Reading substitutions in a nanobody against an Amphi-Trp domain protein

The target is an Amphi-Trp domain-containing protein from a SAR202 cluster bacterium, and the sequence used may be just one domain of it. The site combines a helical surface with neighboring strands and offers both hydrophobic and charged side chains.

Target sequence: MNTSDSNEKSKVDSEFQKYSLVGSPFKDQLKELDRLIEKTKSGTNIQIETDQENLIAIAPMKAMQGKLKCSISKSETNNWLLKLKIN

The binder is a 122-residue nanobody, with three binding loops (CDR1, CDR2 and CDR3) on a framework.

Starting sequence: QVQLQESGGGSVQAGGSLKLSCAASGRPFSRLTVGWFRQAPGQDREFVATIFRNGGTDYADSVKGRFTISRDNAKNTGYLQMNSLKPEDTAVYYCAADELEDGPPVEYELYWGQGTQVTVSS

Predicted structure:
């Protein structure tokens, strides 16, 4: 969805870069989660869609180490959504 | 709800081994994802390892090949076998756990044990 620049107030504060890991092997998803946690620590809000329950189980542990906020919900496609942001 | 108690810490010489235990109560252990963290003086807590409900594992790079996490659901206990210990492994080791929760978006909080000291001398 395209928006004009004049309508994008607080874009940096509210914008999540979206990633989908659905379909990747769990080990690959773990590596990507670690990378995205480092990206979040640099100030980027990150949303991850995953089909792996275990990725969601470990995410709060890894987010806590990085002092990140972590929220978890179900997507419309019945996968998991994980949101990461600086605390 | 969930209480965690670590044991098995102590002092060893470099190259030695220790096995830590994490006893859980309050909820069936089989419902928990269990992890180990450590904290050296003057540093933040550092992720060490996780064992999932299905038995899969993940490790920090600094401990891969030396540490093994395991669980015994019948005994409500998780374990961290630490081999080839180095002075850099000196820390208070904490057991942590979480449970998955369905429903609206929530910020997760971990359950924590009180910690057990591991000291590795050169």
């Amino acid at each position: 969805m395209n928006t004009s620049d004049s309508n994008e107030k607080s874009k940096v504060d509210s914008e999540f870069q979206k990633y989908s890991l659905v379909g990747s092997p769990f080990k690959d998803q773990l590596k990507e989660l670690d990378r995205l946690i480092e990206k979040t620590k640099s100030g980027t809000n990150i949303q991850i869609e995953t089909d792996q329950e275990n990725l969601i189980a470990i995410a709060p542990m890894k987010a806590m180490q990085g002092k990140l906020k972590c929220s978890i919900s179900k997507s419309e496609t019945n996968n998991w959504l994980l949101k990461l942001k600086i605390n | 709800q969930v209480q965690l108690q670590e044991s098995g810490g102590g002092s060893v010489q470099a190259g030695g081994s220790l096995k830590l235990s994490c006893a859980a109560s309050g909820r069936p252990f089989s419902r928990l994802t269990v992890g180990w963290f450590r904290q050296a003086p003057g540093q933040d807590r550092e992720f060490v390892a996780t064992i999932f409900r299905n038995g899969g594992t993940d490790y920090a790079d600094s401990v891969k090949g030396r540490f093994t996490i395991s669980r015994d659901n019948a005994k409500n206990t998780g374990y961290l076998q630490m081999n080839s210990l180095k002075p850099e492994d000196t820390a208070v080791y904490y057991c942590a756990a979480d449970e998955l929760e369905d429903g609206p978006p929530v910020e997760y909080e971990l359950y924590w044990g009180q910690g057990t000291q591991v000291t590795v001398s050169s």

Numbering runs sequentially along each chain and follows no antibody scheme. All structures and binding effects here are computed, not measured in a laboratory. Substitutions are always in the binder, and each design is built on the best design so far, initially the starting sequence.

As a result of V34→N + T50→N, much of the predicted affinity is lost. Beforehand, T50 in CDR2 rests against target I58 and M61, while V34 in CDR1 grazes target M61. The variant has no reliable pose. Polar amides may suit this greasy patch poorly, though the two effects cannot be separated.

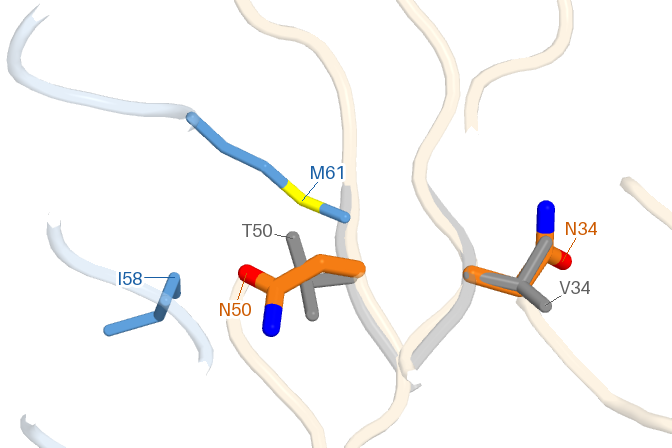
T50→N and V34→N laid onto the earlier pose near target I58 and M61, with old side chains gray, new ones orange and target residues blue. Only one of the repeated predictions is pictured each time, with dashes for its possible hydrogen bonds; the discussion ignores those that don't recur across predictions.

With the starting design as the baseline, F52→A + R53→K + D58→E + L100→F sharply lowers predicted affinity. In CDR2, F52 lies against target F26, N54, A57 and I58, R53 pairs with target E53, and D58 pairs with target K62. L100 in CDR3 touches target E53 and I56. No dependable pose remains. Removing the broadly engaged ring at 52 is a plausible cause, but only one of several.

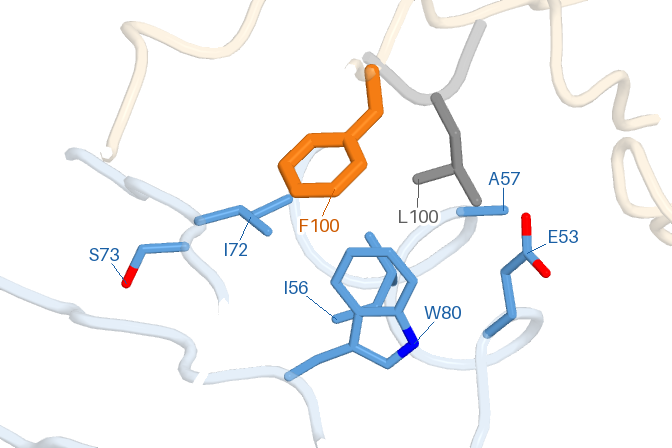
L100→F beside target E53, I56, A57 and W80.

The predicted affinity conferred by T50→E trails far behind that of the starting design. This substitution stands alone, so the effect belongs to position 50. The complex cannot be placed with confidence, probably because glutamate brings extra length and a charge to where the compact threonine meets target I58 and M61. Burying a charge without a partner is costly.

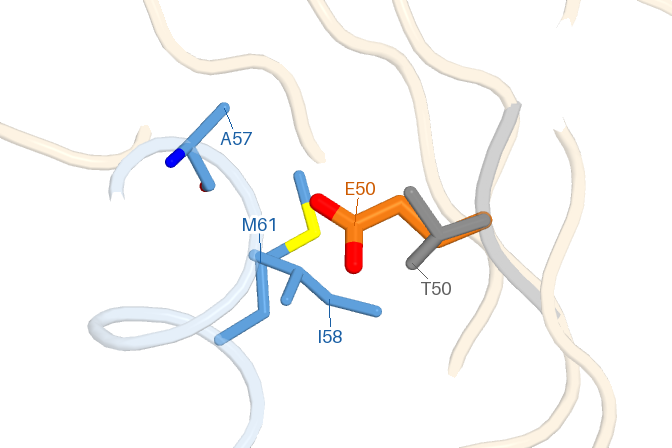
T50→E laid onto the earlier pose near target A57, I58 and M61.

With F52→Y + R53→K + N54→T + L100→M, a large amount of predicted affinity is lost. Each looks conservative, yet together they disturb the ring against target F26, the salt bridge to target E53, the hydrogen bond from binder N54 to target N54, and the packing on target I56. No convincing pose emerges to show which matters most.

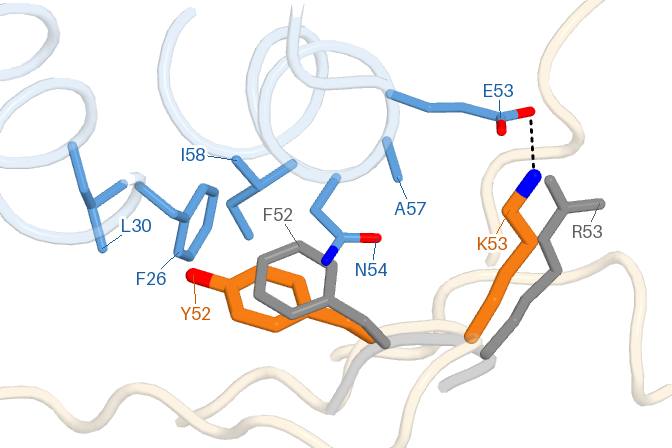
F52→Y and R53→K near target F26, E53, N54, A57 and I58.

Against the same baseline, G56→D + L100→I raises predicted affinity. G56 in CDR2 has no lasting contact, whereas aspartate brushes target N54. At 100, leucine's contacts with target E53 and I56 give way to isoleucine's with target I56, A57 and W80. That more hydrophobic setting may help, although either substitution could be responsible. Both are carried forward.

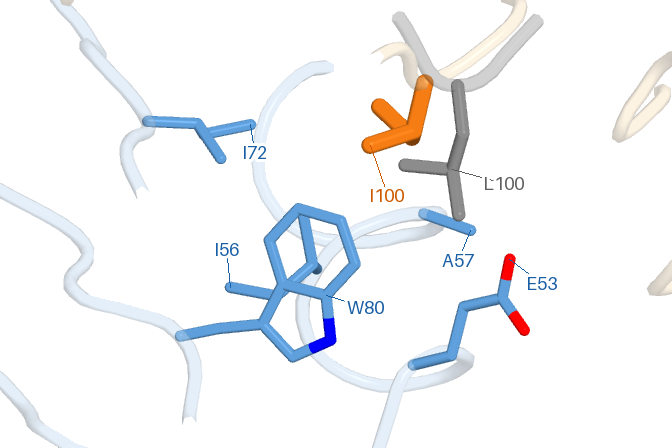
L100→I among target E53, I56, A57 and W80.

The predicted affinity conferred by D58→Y exceeds that of the best design so far. Aspartate lies against target L30 and I58 and forms a salt bridge with target K62. Tyrosine keeps those neighbors, packs along the lysine and hydrogen-bonds to it. A ring probably suits the hydrophobic surroundings better, while its hydroxyl still offers a polar partner. Y58 is kept.

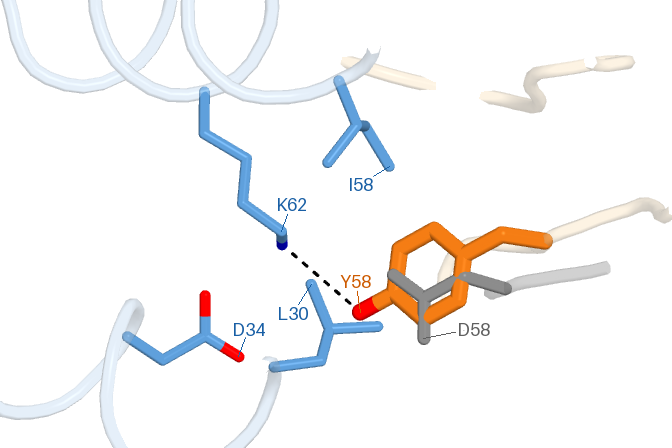
D58→Y beside target L30, I58 and K62.

As a result of V34→P + N54→L + A96→F + P104→N, predicted affinity is lost. In CDR3, F96 presses on target M61, which alanine only skims. However, positions 34 and 54 lose their light contacts, and 104 still has none. Elsewhere, T50 leaves target M61, P105 leaves target S73, and Y108 loses a backbone hydrogen bond with target C70. The local gain seems outweighed by wider disruption.

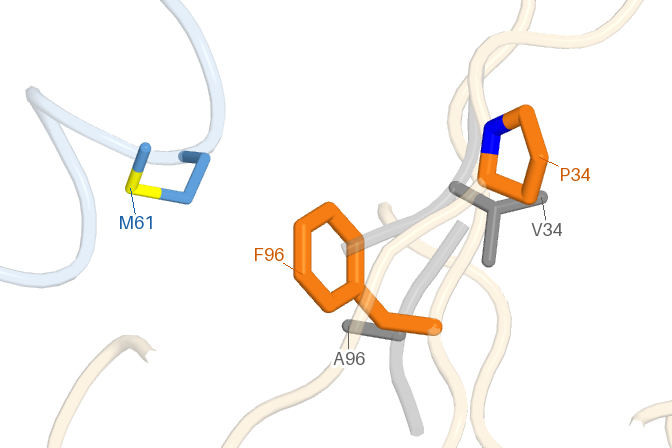
A96→F and V34→P near target M61.

Relative to the best design so far, D56→N + Y58→P + D102→N + L110→F greatly lowers predicted affinity. Proline removes the tyrosine's packing and hydrogen bond, and phenylalanine adds bulk where L110 in CDR3 meets target P60, M61 and M64. The asparagines remove charges lying near target N54 and K74. Any of these could explain the lack of a trustworthy pose.

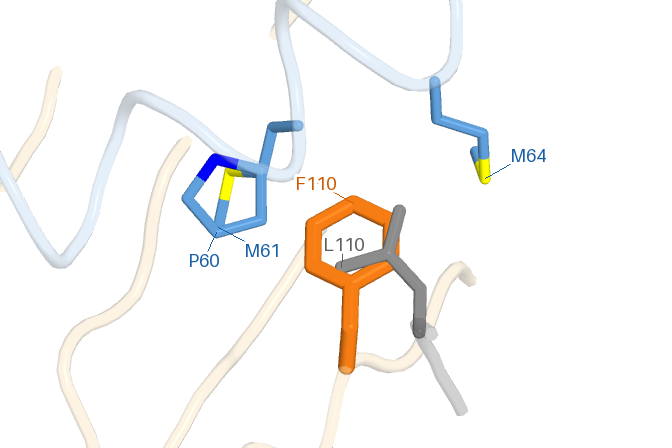
L110→F near target P60, M61 and M64.

The predicted affinity conferred by T33→S + D98→I trails that of the best design so far. In CDR3, isoleucine settles onto target A57, P60 and M61, which aspartate only grazes, while serine in CDR1 loosens the contact with target A57. F47, A96 and Y108 gain contacts. But in the framework, F37 leaves target M64, D44 loses its salt bridge to target K67, and F47 loses a backbone hydrogen bond to target Q65. These losses may offset the new packing.

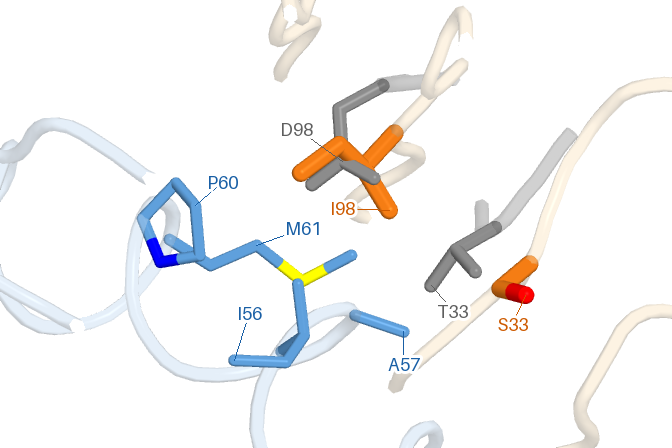
D98→I and T33→S near target A57, P60 and M61.

With G35→K + F52→S + I100→L + L110→M, predicted affinity falls steeply. Lysine puts a long, charged chain where G35 in CDR1 just reaches target M61, and serine removes the ring at 52. The other substitutions reshape contacts with target I56 and I72 (position 100) and target P60, M61 and M64 (position 110). The pose is too uncertain to assign blame.

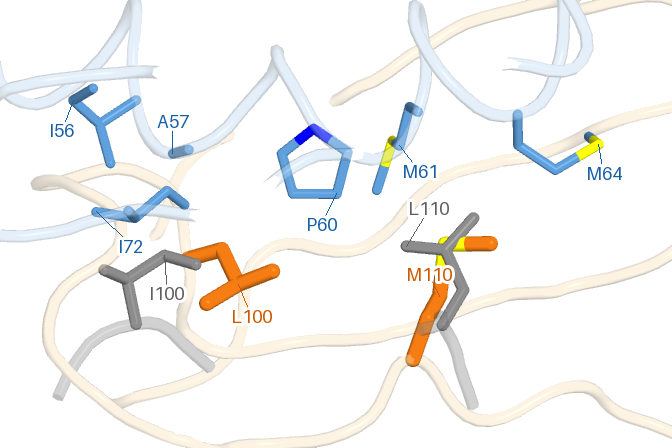
I100→L and L110→M laid onto the earlier pose near target I56, P60, M61, M64 and I72.

With the best design so far as the baseline, D56→N + D98→E lowers predicted affinity by a wide margin and leaves no reliable pose. The original aspartates make only glancing contacts, D56 with target N54 and D98 with target A57, P60 and M61. Glutamate might push its charge into that hydrophobic patch, but such light contacts do little to explain so large a drop.

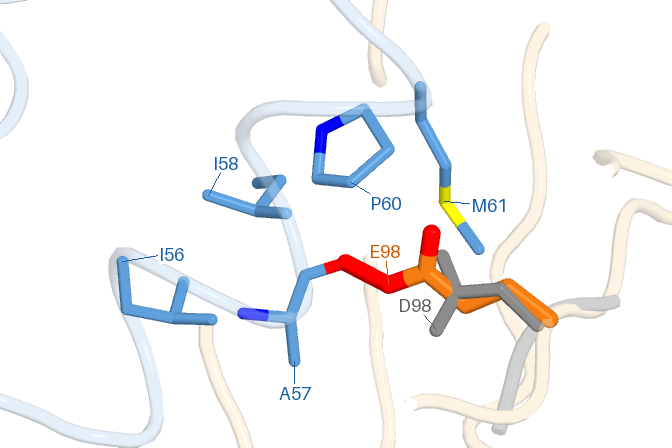
D98→E near target A57, P60 and M61.

The predicted affinity conferred by L32→F + T33→S + D98→I + P105→T exceeds that of the best design so far. S33 and I98 behave as before, and the same framework contacts disappear. F47 again gains target I58, and this time F37 and R45 also pack against target Q65. Since T33→S + D98→I alone fares worse, the difference lies with L32→F, P105→T or both. Neither new residue holds a steady target contact, and T105 gives up proline's contact with target S73, so they may act indirectly through loop shape. All four are carried forward.

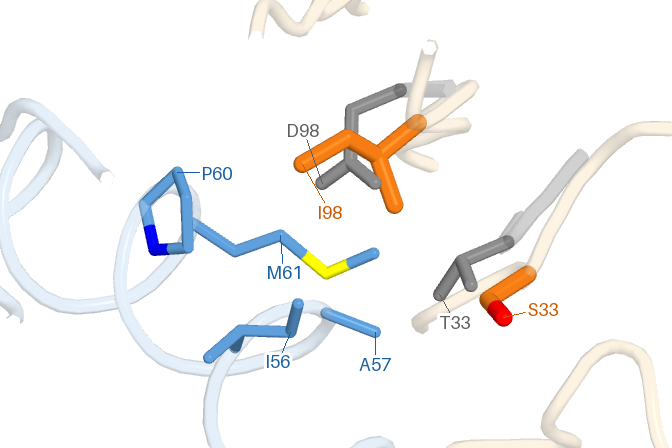
D98→I and T33→S beside target I56, A57, P60 and M61.

As a result of G35→Y + R53→N + Y108→D + L110→V, much predicted affinity is lost. Y108 in CDR3 normally lies on target P60, C70 and I72 and hydrogen-bonds to the backbone of that cysteine. Aspartate cannot supply such a broad surface. The design also removes the charge facing target E53, shortens residue 110 and adds bulk near target M61, and no credible pose results.

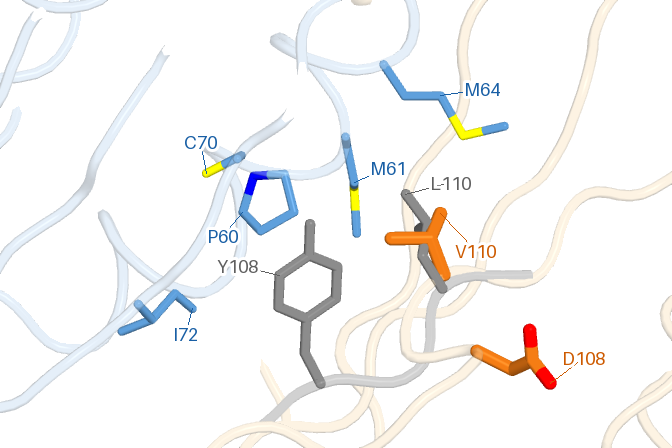
L110→V and Y108→D laid onto the earlier pose near target P60, M61, M64, C70 and I72.

Compared with the best design so far, F52→L + D102→F sharply lowers predicted affinity. Leucine retains target N54 but no longer reaches target F26, A57 or I58. F102 finds target E53, I56 and W80, at the price of the salt bridge that D102 now makes with target K74. D56 also loses a hydrogen bond to target N54, and V106 leaves target S73 and K74. The new hydrophobic contacts apparently cannot compensate.

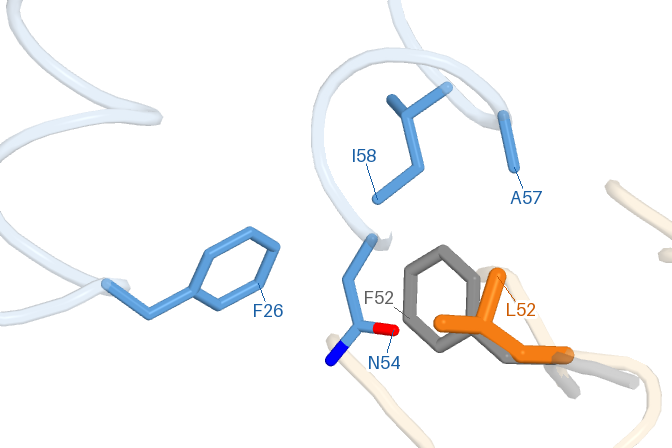
F52→L near target F26, N54, A57 and I58.

The predicted affinity conferred by V34→M + G35→L + R53→K + D102→E falls far short of that of the best design so far. Both salt bridges survive, to target E53 and K74. E102, I100 and V106 gain target W80, and Y108 bonds to the backbone of target A57. However, positions 34 and 35 lose touch with target M61, R45 leaves target Q65, F47 leaves target K62, and D56 loses its hydrogen bond. The larger CDR1 residues may shift how the binder sits.

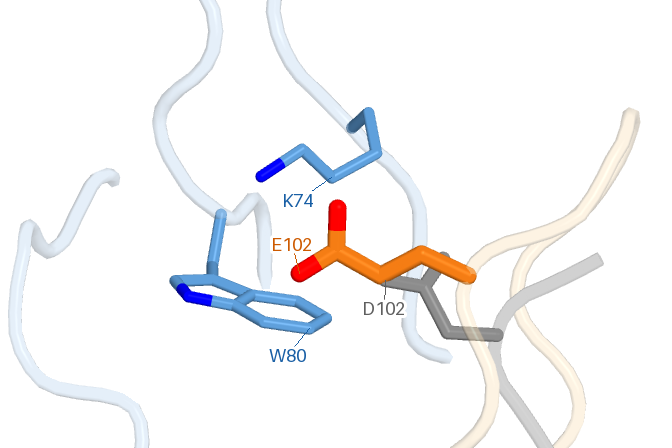
D102→E beside target K74 and W80.

As a result of I98→L, predicted affinity drops substantially. Leucine still contacts target A57 and P60 but loses target M61, while V106 gains target W80. The two side chains are isomers, so shape is the likely cause: isoleucine branches closer to the backbone and seems to fit this patch better.

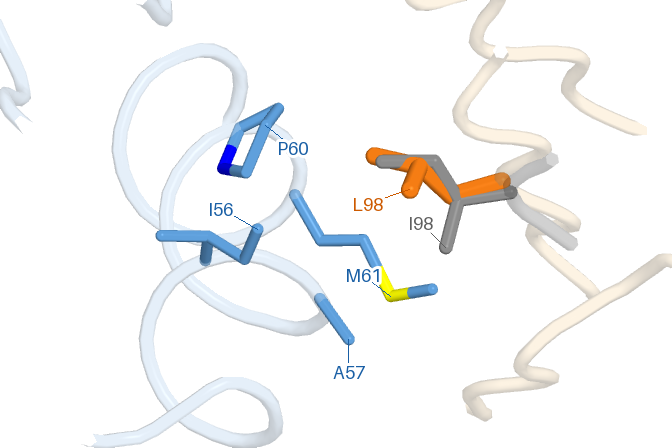
I98→L near target A57, P60 and M61.

The best design overall carries L32→F + T33→S + G56→D + D58→Y + D98→I + L100→I + P105→T. It is predicted to bind far better than the starting design, with a confidently modelled interface.

Final sequence: QVQLQESGGGSVQAGGSLKLSCAASGRPFSRFSVGWFRQAPGQDREFVATIFRNGDTYYADSVKGRFTISRDNAKNTGYLQMNSLKPEDTAVYYCAAIEIEDGPTVEYELYWGQGTQVTVSS

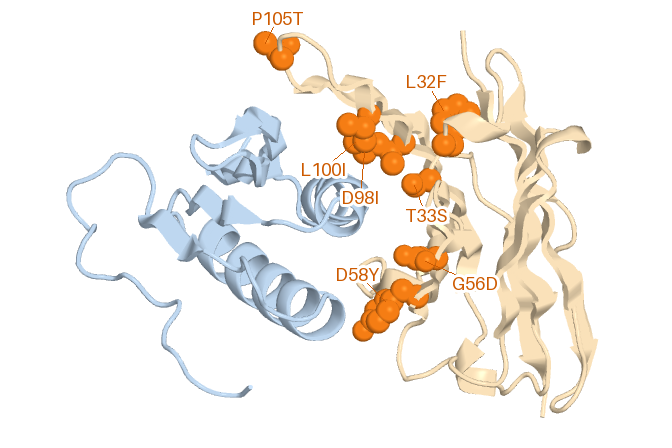
The final complex, with the target pale blue, the binder pale orange and side chains that differ from the start as orange spheres.

For this target, the predictions favor closely fitted hydrophobic side chains across the helical surface. Binder I98 and L110 cover target P60 and M61, I100 meets target I56 and A57, and framework F37, F47 and W112 extend the contact. Aromatic residues suit binder positions 52 and 58, with F52 on target F26 and I58, and Y58 finally resting on target F26, K27 and L30. Binder V106 and Y108 reach the strands around target I72. Around this core, the favored polar pairs are binder R53 with target E53, D56 with target N54, and D102 with target K74.

The clearest things to avoid are glutamate at binder position 50 and leucine at 98, each predicted to be very costly alone. Every design that replaces F52 or L110, or enlarges G35, also fares far worse, although always alongside other substitutions. Above all, the predictions favor judging the whole interface, because a new local contact can come with losses elsewhere.